# Substitutions in a nanobody against a DUF2203 domain-containing protein

The target is a DUF2203 domain-containing protein from a Gemmatimonadota bacterium.

Target sequence: MEPTHQPFTPASASRTLPLVSRIVLEAIELKREWRAAIHRFELLQVEADTGAESAAAREARRDAEGLAGRIDGCLEELAQVGCRMRDLERGLVEFPAELEGRPVLLSWQVGESEVAHWYEREDGPTERRPLDDLFALWGS

Starting nanobody, numbered sequentially along the chain: EVQLVESGGGLVQAGGSLRLFCAASGFTLSFYSMAWLRQAPGKRREWVALIKSDGSTDYADSVKDRFTISRDNAKNTVSLQMNSLKPEDTAIYFCARSFFMSYTLWGQGTQVTVSS

Modelled complex:
Amino acid sequence: MEPTHQPFTPASASRTLPLVSRIVLEAIELKREWRAAIHRFELLQVEADTGAESAAAREARRDAEGLAGRIDGCLEELAQVGCRMRDLERGLVEFPAELEGRPVLLSWQVGESEVAHWYEREDGPTERRPLDDLFALWGS
Amino acid sequence: EVQLVESGGGLVQAGGSLRLFCAASGFTLSFYSMAWLRQAPGKRREWVALIKSDGSTDYADSVKDRFTISRDNAKNTVSLQMNSLKPEDTAIYFCARSFFMSYTLWGQGTQVTVSS
Repeated sequence: MEPTHQPFTPASASRTLPLVSRIVLEAIELKREWRAAIHRFELLQVEADTGAESAAAREARRDAEGLAGRIDGCLEELAQVGCRMRDLERGLVEFPAELEGRPVLLSWQVGESEVAHWYEREDGPTERRPLDDLFALWGS
Repeated sequence: EVQLVESGGGLVQAGGSLRLFCAASGFTLSFYSMAWLRQAPGKRREWVALIKSDGSTDYADSVKDRFTISRDNAKNTVSLQMNSLKPEDTAIYFCARSFFMSYTLWGQGTQVTVSS
């Protein structure tokens, strides 16, 4: 299947960003459209007398289902790169890495020019820290 | 008000069966992936089964062929049929709404106890 892991370095993770950022931005826009389609369906169901779906409601459902499939495709593309979407709302991606022999996660968020943050696997993205004084450990 | 409520837990003998239900309110569950997870005493919460919005399903290896997840759109419910239960299946079972790899809503859980 796919080779499991070379751990990323900040440099190797950053080299993926031209592709990764494009995938993430597409997923964010698809999510907005998906949410809108669900909202349209729910409004149409409130207007209906019974539980039967009108033709317009069925169309909104089909739109939402199609958008969900496209978002899944984006997530699969990230997995093929070796990274993973952690927070779609914020556009936050994590990359498996090692710090002094233990597994950690490098992270990147839409708007950042490079992969320059990290956190422990057991922590969440609220614990993400800049690499700063650790940056040299991967590059030297 | 957006919530998930589990029911159907209880005490059952090994080899027996049990069906759990999860009722969603405040949202249309068929647009989301829905999951069952479980947490045994002293252990981390683990994934058990998933049903995607397109109806496709996936299962943890430990429950494959014994558990079946299904969805009833008309009732806005997800269920978990659990057959051939083992003492190792003893846990609190949680229903969760999944949004593209993240769990965004949790039920309070229902206890399943499998006695030998």

All structures and rankings here are computed predictions about the interface, and none rests on an experiment.

## F31L

Replacing Phe31 with leucine in the binder's first recognition loop, CDR1, gives a mutant that ranks far worse than the starting design, which serves as the initial reference. Phe31 lies against Ile38, Phe41, Arg61 and Ala64 on the target's helices. With leucine, no reliable binding pose emerges. Leucine is hydrophobic too, so the result suggests that this patch calls for the reach or flat face of an aromatic ring. Phe31 stays.

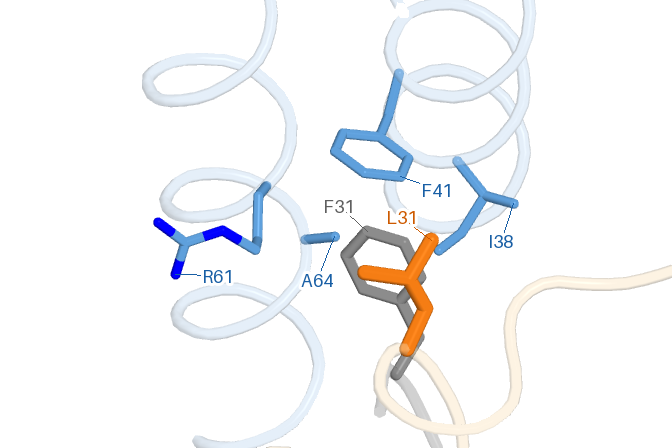
F31L beside target Ile38, Phe41, Arg61 and Ala64, with the old side chain in gray, the new one in orange and target residues in blue. Each close-up shows one of several predicted models, with close polar atoms joined by dashes; some don't hold up in repeat predictions, and the text doesn't count them.

## F100Q

Glutamine at position 100, in the binder's CDR3, also ranks far worse. The original phenylalanine rests on a largely nonpolar surface formed by target Trp34, Ala68, Ile71, Asp72 and Leu75, whereas the mutant cannot be placed with confidence. A polar amide is costly to bury without hydrogen-bond partners and probably covers this surface poorly. The reference is unchanged.

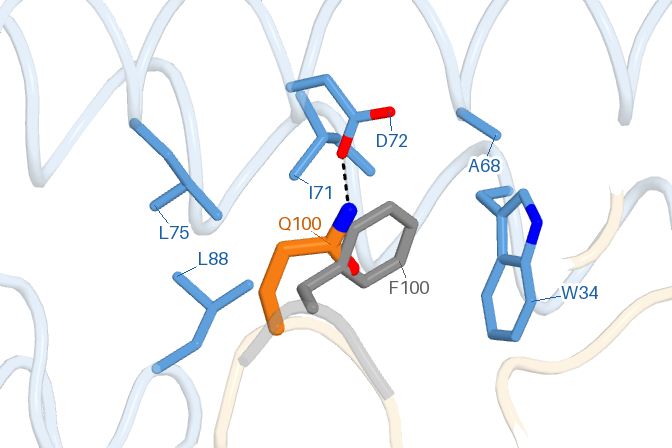
F100Q with target Trp34, Ala68, Ile71, Asp72, Leu75 and Leu88.

## Y32R

The CDR1 mutant Y32R ranks far worse and is discarded. Binder Tyr32 packs against target Trp34, which also meets the binder's Phe99 and Phe100. Arginine leaves the prediction without a dependable pose, plausibly because it brings a flexible, charged side chain into a cluster of aromatic rings.

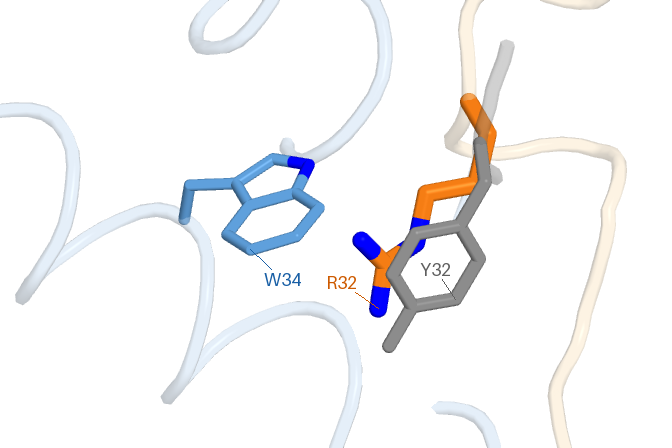
Y32R next to target Trp34.

## S53R

With S53R, in CDR2, the design ranks better. Binder Ser53 only grazes target Ala68, but the longer arginine reaches target Asp72 and forms a salt bridge. This pairing of opposite charges, at the edge of the surface covered by binder Phe100, is the likely source of the gain. The mutant becomes the reference.

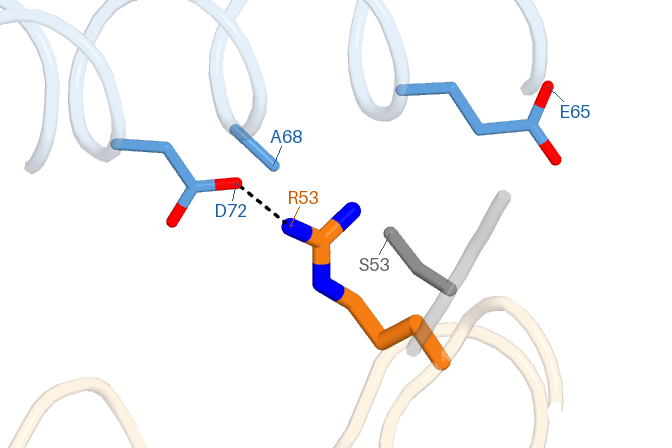
S53R with target Glu65, Ala68 and Asp72.

## S102T

The CDR3 substitution S102T leaves the ranking about where it was. Serine makes marginal contact with target Arg86, and threonine keeps no consistent contact with the target. The added methyl group appears to find nothing useful to do, and Ser102 is retained.

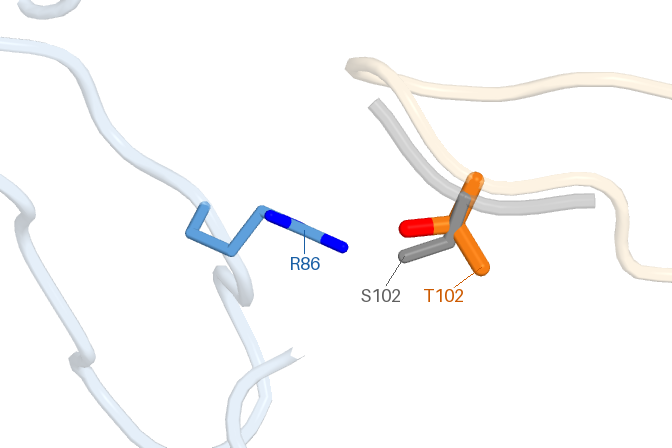
S102T near target Arg86.

## F31V on the S53R background

Valine at binder position 31 ranks far worse than the reference. The phenylalanine's packing against target Ile38, Phe41, Arg61 and Ala64 gives way to a complex too uncertain to interpret. Valine is shorter even than leucine, which supports the idea that hydrophobic character alone is insufficient here. The substitution is dropped.

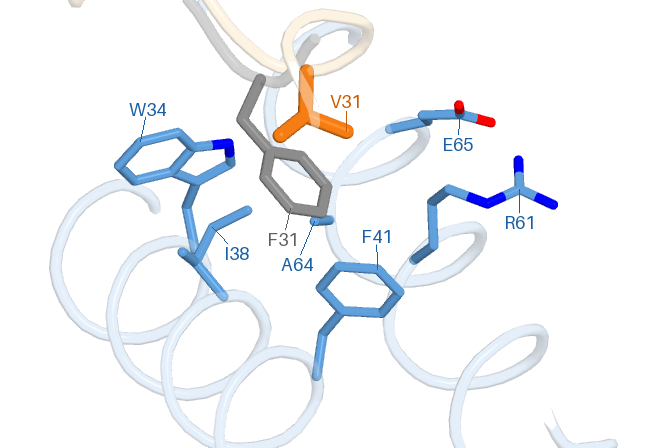
F31V among target Trp34, Ile38, Phe41, Arg61, Ala64 and Glu65.

## M101G

M101G, which removes a CDR3 side chain, ranks better. Methionine leans against Arg84 in a target strand, while glycine engages the same residue through a backbone hydrogen bond. Nearby, binder Phe99 gains contact with target Glu89, and binder Phe100 recovers the packing against target Trp34 seen in the starting design. Glycine's small size and conformational freedom may let the loop settle more closely onto the target. The reference is now S53R/M101G.

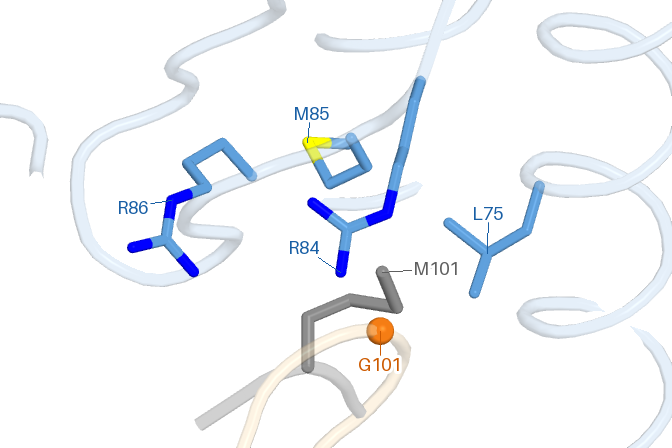
M101G with target Leu75, Arg84, Met85 and Arg86.

## R53N

Exchanging the binder's Arg53 for asparagine ranks worse. In the reference, arginine lies along target Ala68 and pairs with Asp72, whereas asparagine merely brushes Ala68. Binder Ser102 gains a hydrogen bond to the backbone of target Arg86, apparently without making up the loss. Serine and asparagine both trail arginine, suggesting that length and positive charge matter more than polarity alone. Arg53 stays.

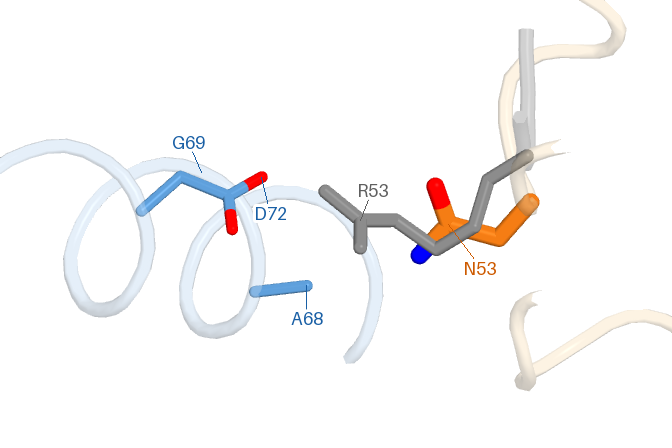
R53N with target Ala68, Gly69 and Asp72.

## T104D

The CDR3 mutant T104D ranks better. Neither threonine nor aspartate makes a persistent contact with the target, so the contacts do not explain the result. An effect on loop shape or overall charge is possible but unproven. The substitution is carried forward, making S53R/M101G/T104D the reference.

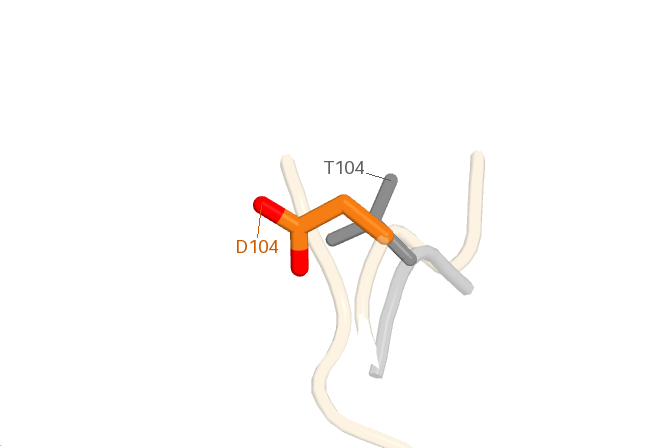
T104D, with no target residue close enough to be drawn.

## F31I

Isoleucine in place of binder Phe31 ranks far worse. It still touches target Ile38 and Phe41 but no longer reaches Arg61 or Ala64. The neighboring binder residues change too: Ser30 loses its hydrogen bond to target Arg61, and Thr28 comes against target Phe41. The ring seems to span a patch that isoleucine only partly covers. The reference stands.

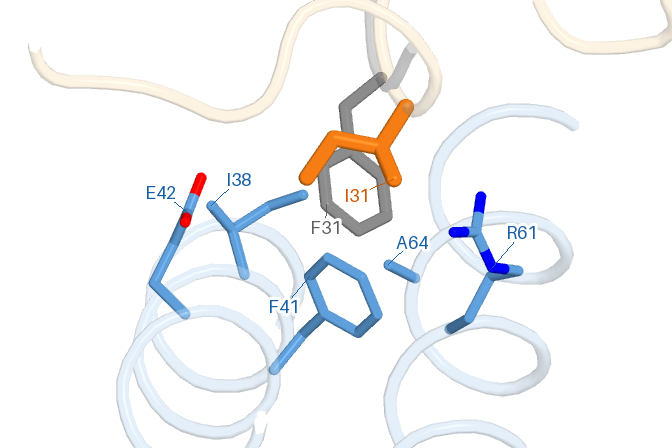
F31I with target Ile38, Phe41, Glu42, Arg61 and Ala64.

## F31V on the S53R/M101G/T104D background

Made in the current reference, F31V again ranks far worse and is set aside. This time the pose can be interpreted: valine contacts target Ile38, Phe41 and Arg61 but misses Ala64. As with isoleucine, binder Thr28 meets target Phe41, and the hydrogen bond from binder Ser30 to target Arg61 disappears. The gains in CDR3 do not seem to relieve the dependence on Phe31.

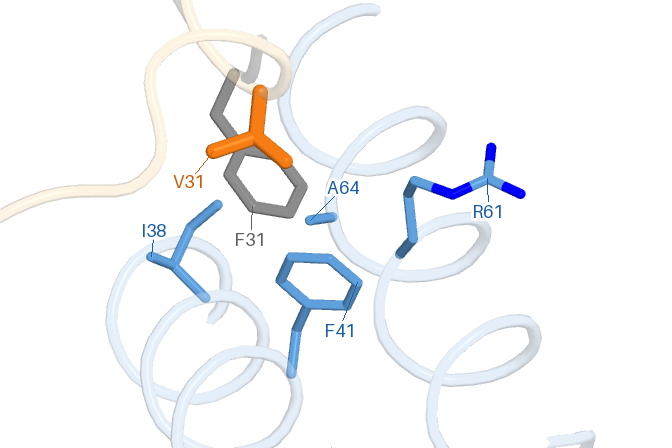
F31V with target Ile38, Phe41, Arg61 and Ala64.

## T28P

The CDR1 substitution T28P ranks worse. Threonine hydrogen-bonds to target Glu42 through its backbone and its side chain. Proline packs against target Ile38 and Glu42, but it has neither a backbone NH nor a hydroxyl to offer the carboxylate. That loss, perhaps together with a stiffer loop, probably outweighs a new hydrogen bond from the binder's framework Arg44 to the backbone of target Glu122. Thr28 is kept.

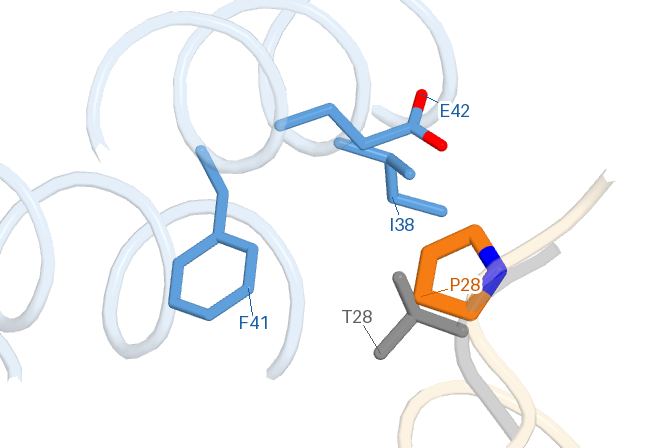
T28P beside target Ile38, Phe41 and Glu42.

## F99D

Aspartate at CDR3 position 99 ranks about the same as the reference. Phenylalanine contacts target Lys31, Trp34, Leu88 and Glu89, and aspartate trades this packing for a salt bridge with Lys31. The charge pair may compensate for the ring, or the ring may contribute little despite its broad contact. With no clear gain, Phe99 remains.

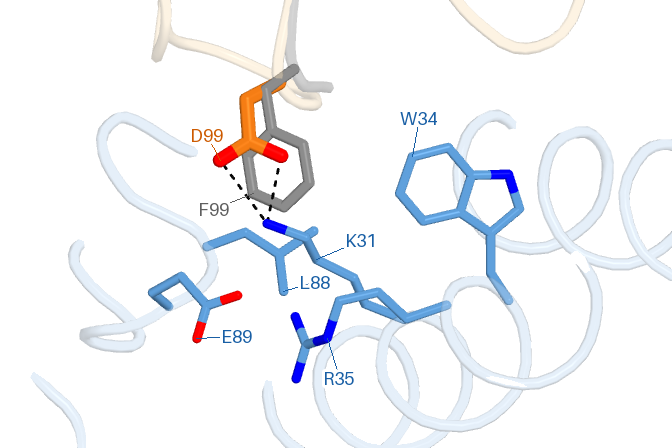
F99D with target Lys31, Trp34, Arg35, Leu88 and Glu89.

## S30A

The ranking is essentially unchanged by S30A in CDR1. Alanine gives up serine's hydrogen bond to target Arg61 and makes no lasting contact in its place. The bond therefore looks dispensable, which suggests that its loss is not the main reason F31I and F31V fare so poorly. The reference keeps Ser30.

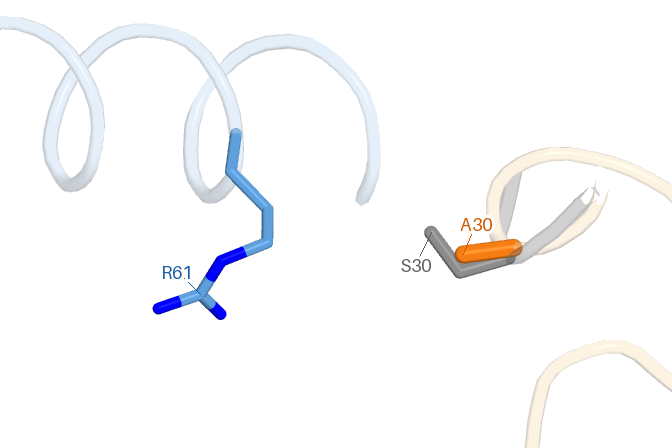
S30A near target Arg61.

## F27K

F27K, also in CDR1, ranks worse and is not adopted. Phenylalanine and lysine alike only skim target Glu42, and no salt bridge forms, so direct contacts offer no explanation. In nanobodies, a phenylalanine here often packs inward to support CDR1, and lysine may weaken that support.

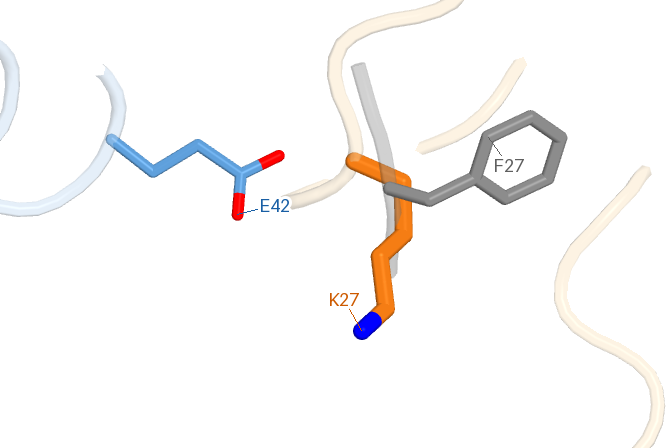
F27K near target Glu42.

## S30R

Arginine at binder position 30 ranks roughly level with the reference. It replaces the hydrogen bond to target Arg61 with packing against Phe41 and Arg61, bringing like charges close together. Binder Thr28 also loses its backbone hydrogen bond to target Glu42. The added packing may offset these costs, though the alanine result suggests that the position is simply tolerant. Ser30 stays.

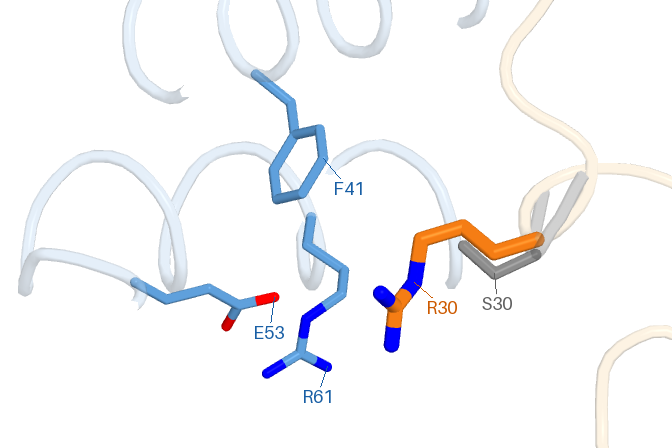
S30R with target Phe41, Glu53 and Arg61.

## F99L

The CDR3 mutant F99L ranks on a par with the reference and is not carried forward. Leucine keeps contact with target Lys31 and Trp34 but loses Leu88 and Glu89, while binder Arg44 gains a hydrogen bond to the backbone of target Glu122. Since both leucine and aspartate are tolerated, position 99 appears not to need an aromatic ring.

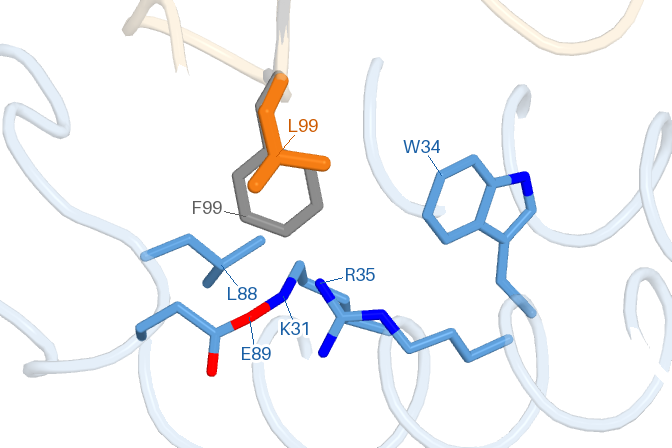
F99L with target Lys31, Trp34, Arg35, Leu88 and Glu89.

## The resulting design

The best design overall is S53R/M101G/T104D. It ranks far better than the starting nanobody, and its interface is predicted with confidence.

Final sequence: EVQLVESGGGLVQAGGSLRLFCAASGFTLSFYSMAWLRQAPGKRREWVALIKRDGSTDYADSVKDRFTISRDNAKNTVSLQMNSLKPEDTAIYFCARSFFGSYDLWGQGTQVTVSS

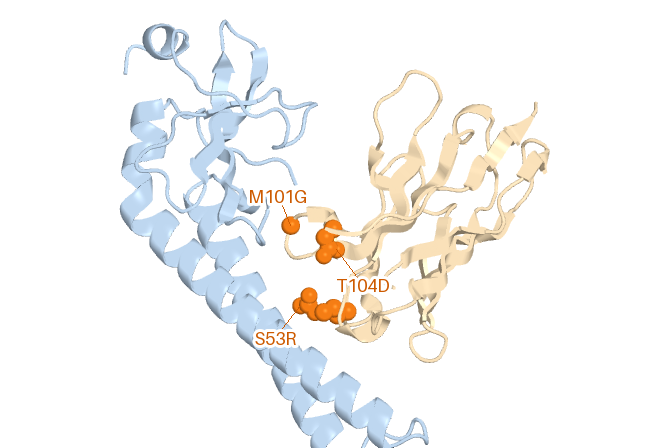
The whole final complex, with the target in pale blue, the binder in pale orange and the side chains that differ from the start as orange spheres.

## What this target wants from a binder

The predictions favor an aromatic core laid against the target's helices. Binder Phe31 spans target Ile38, Phe41, Arg61 and Ala64, binder Tyr32 meets target Trp34, and binder Phe100 covers target Trp34, Ala68, Ile71 and Leu88. The evidence is strongest at position 31, where leucine, isoleucine and valine all rank far worse. Positions 32 and 100 are each tested only with a charged or polar replacement.

Around this core, the predictions favor a hydrogen-bond donor such as threonine at binder position 28 for target Glu42, a long, positive side chain at 53 for target Asp72, and glycine at 101, where a backbone hydrogen bond forms to target Arg84. Aspartate is preferred to threonine at 104, for reasons the contacts leave open. Binder positions 30, 99 and 102 accept the substitutions tried without benefiting from them.

The changes to avoid in the binder, on these predictions, are aliphatic side chains at 31, arginine at 32, glutamine at 100, proline at 28, short neutral residues at 53 and lysine in place of Phe27.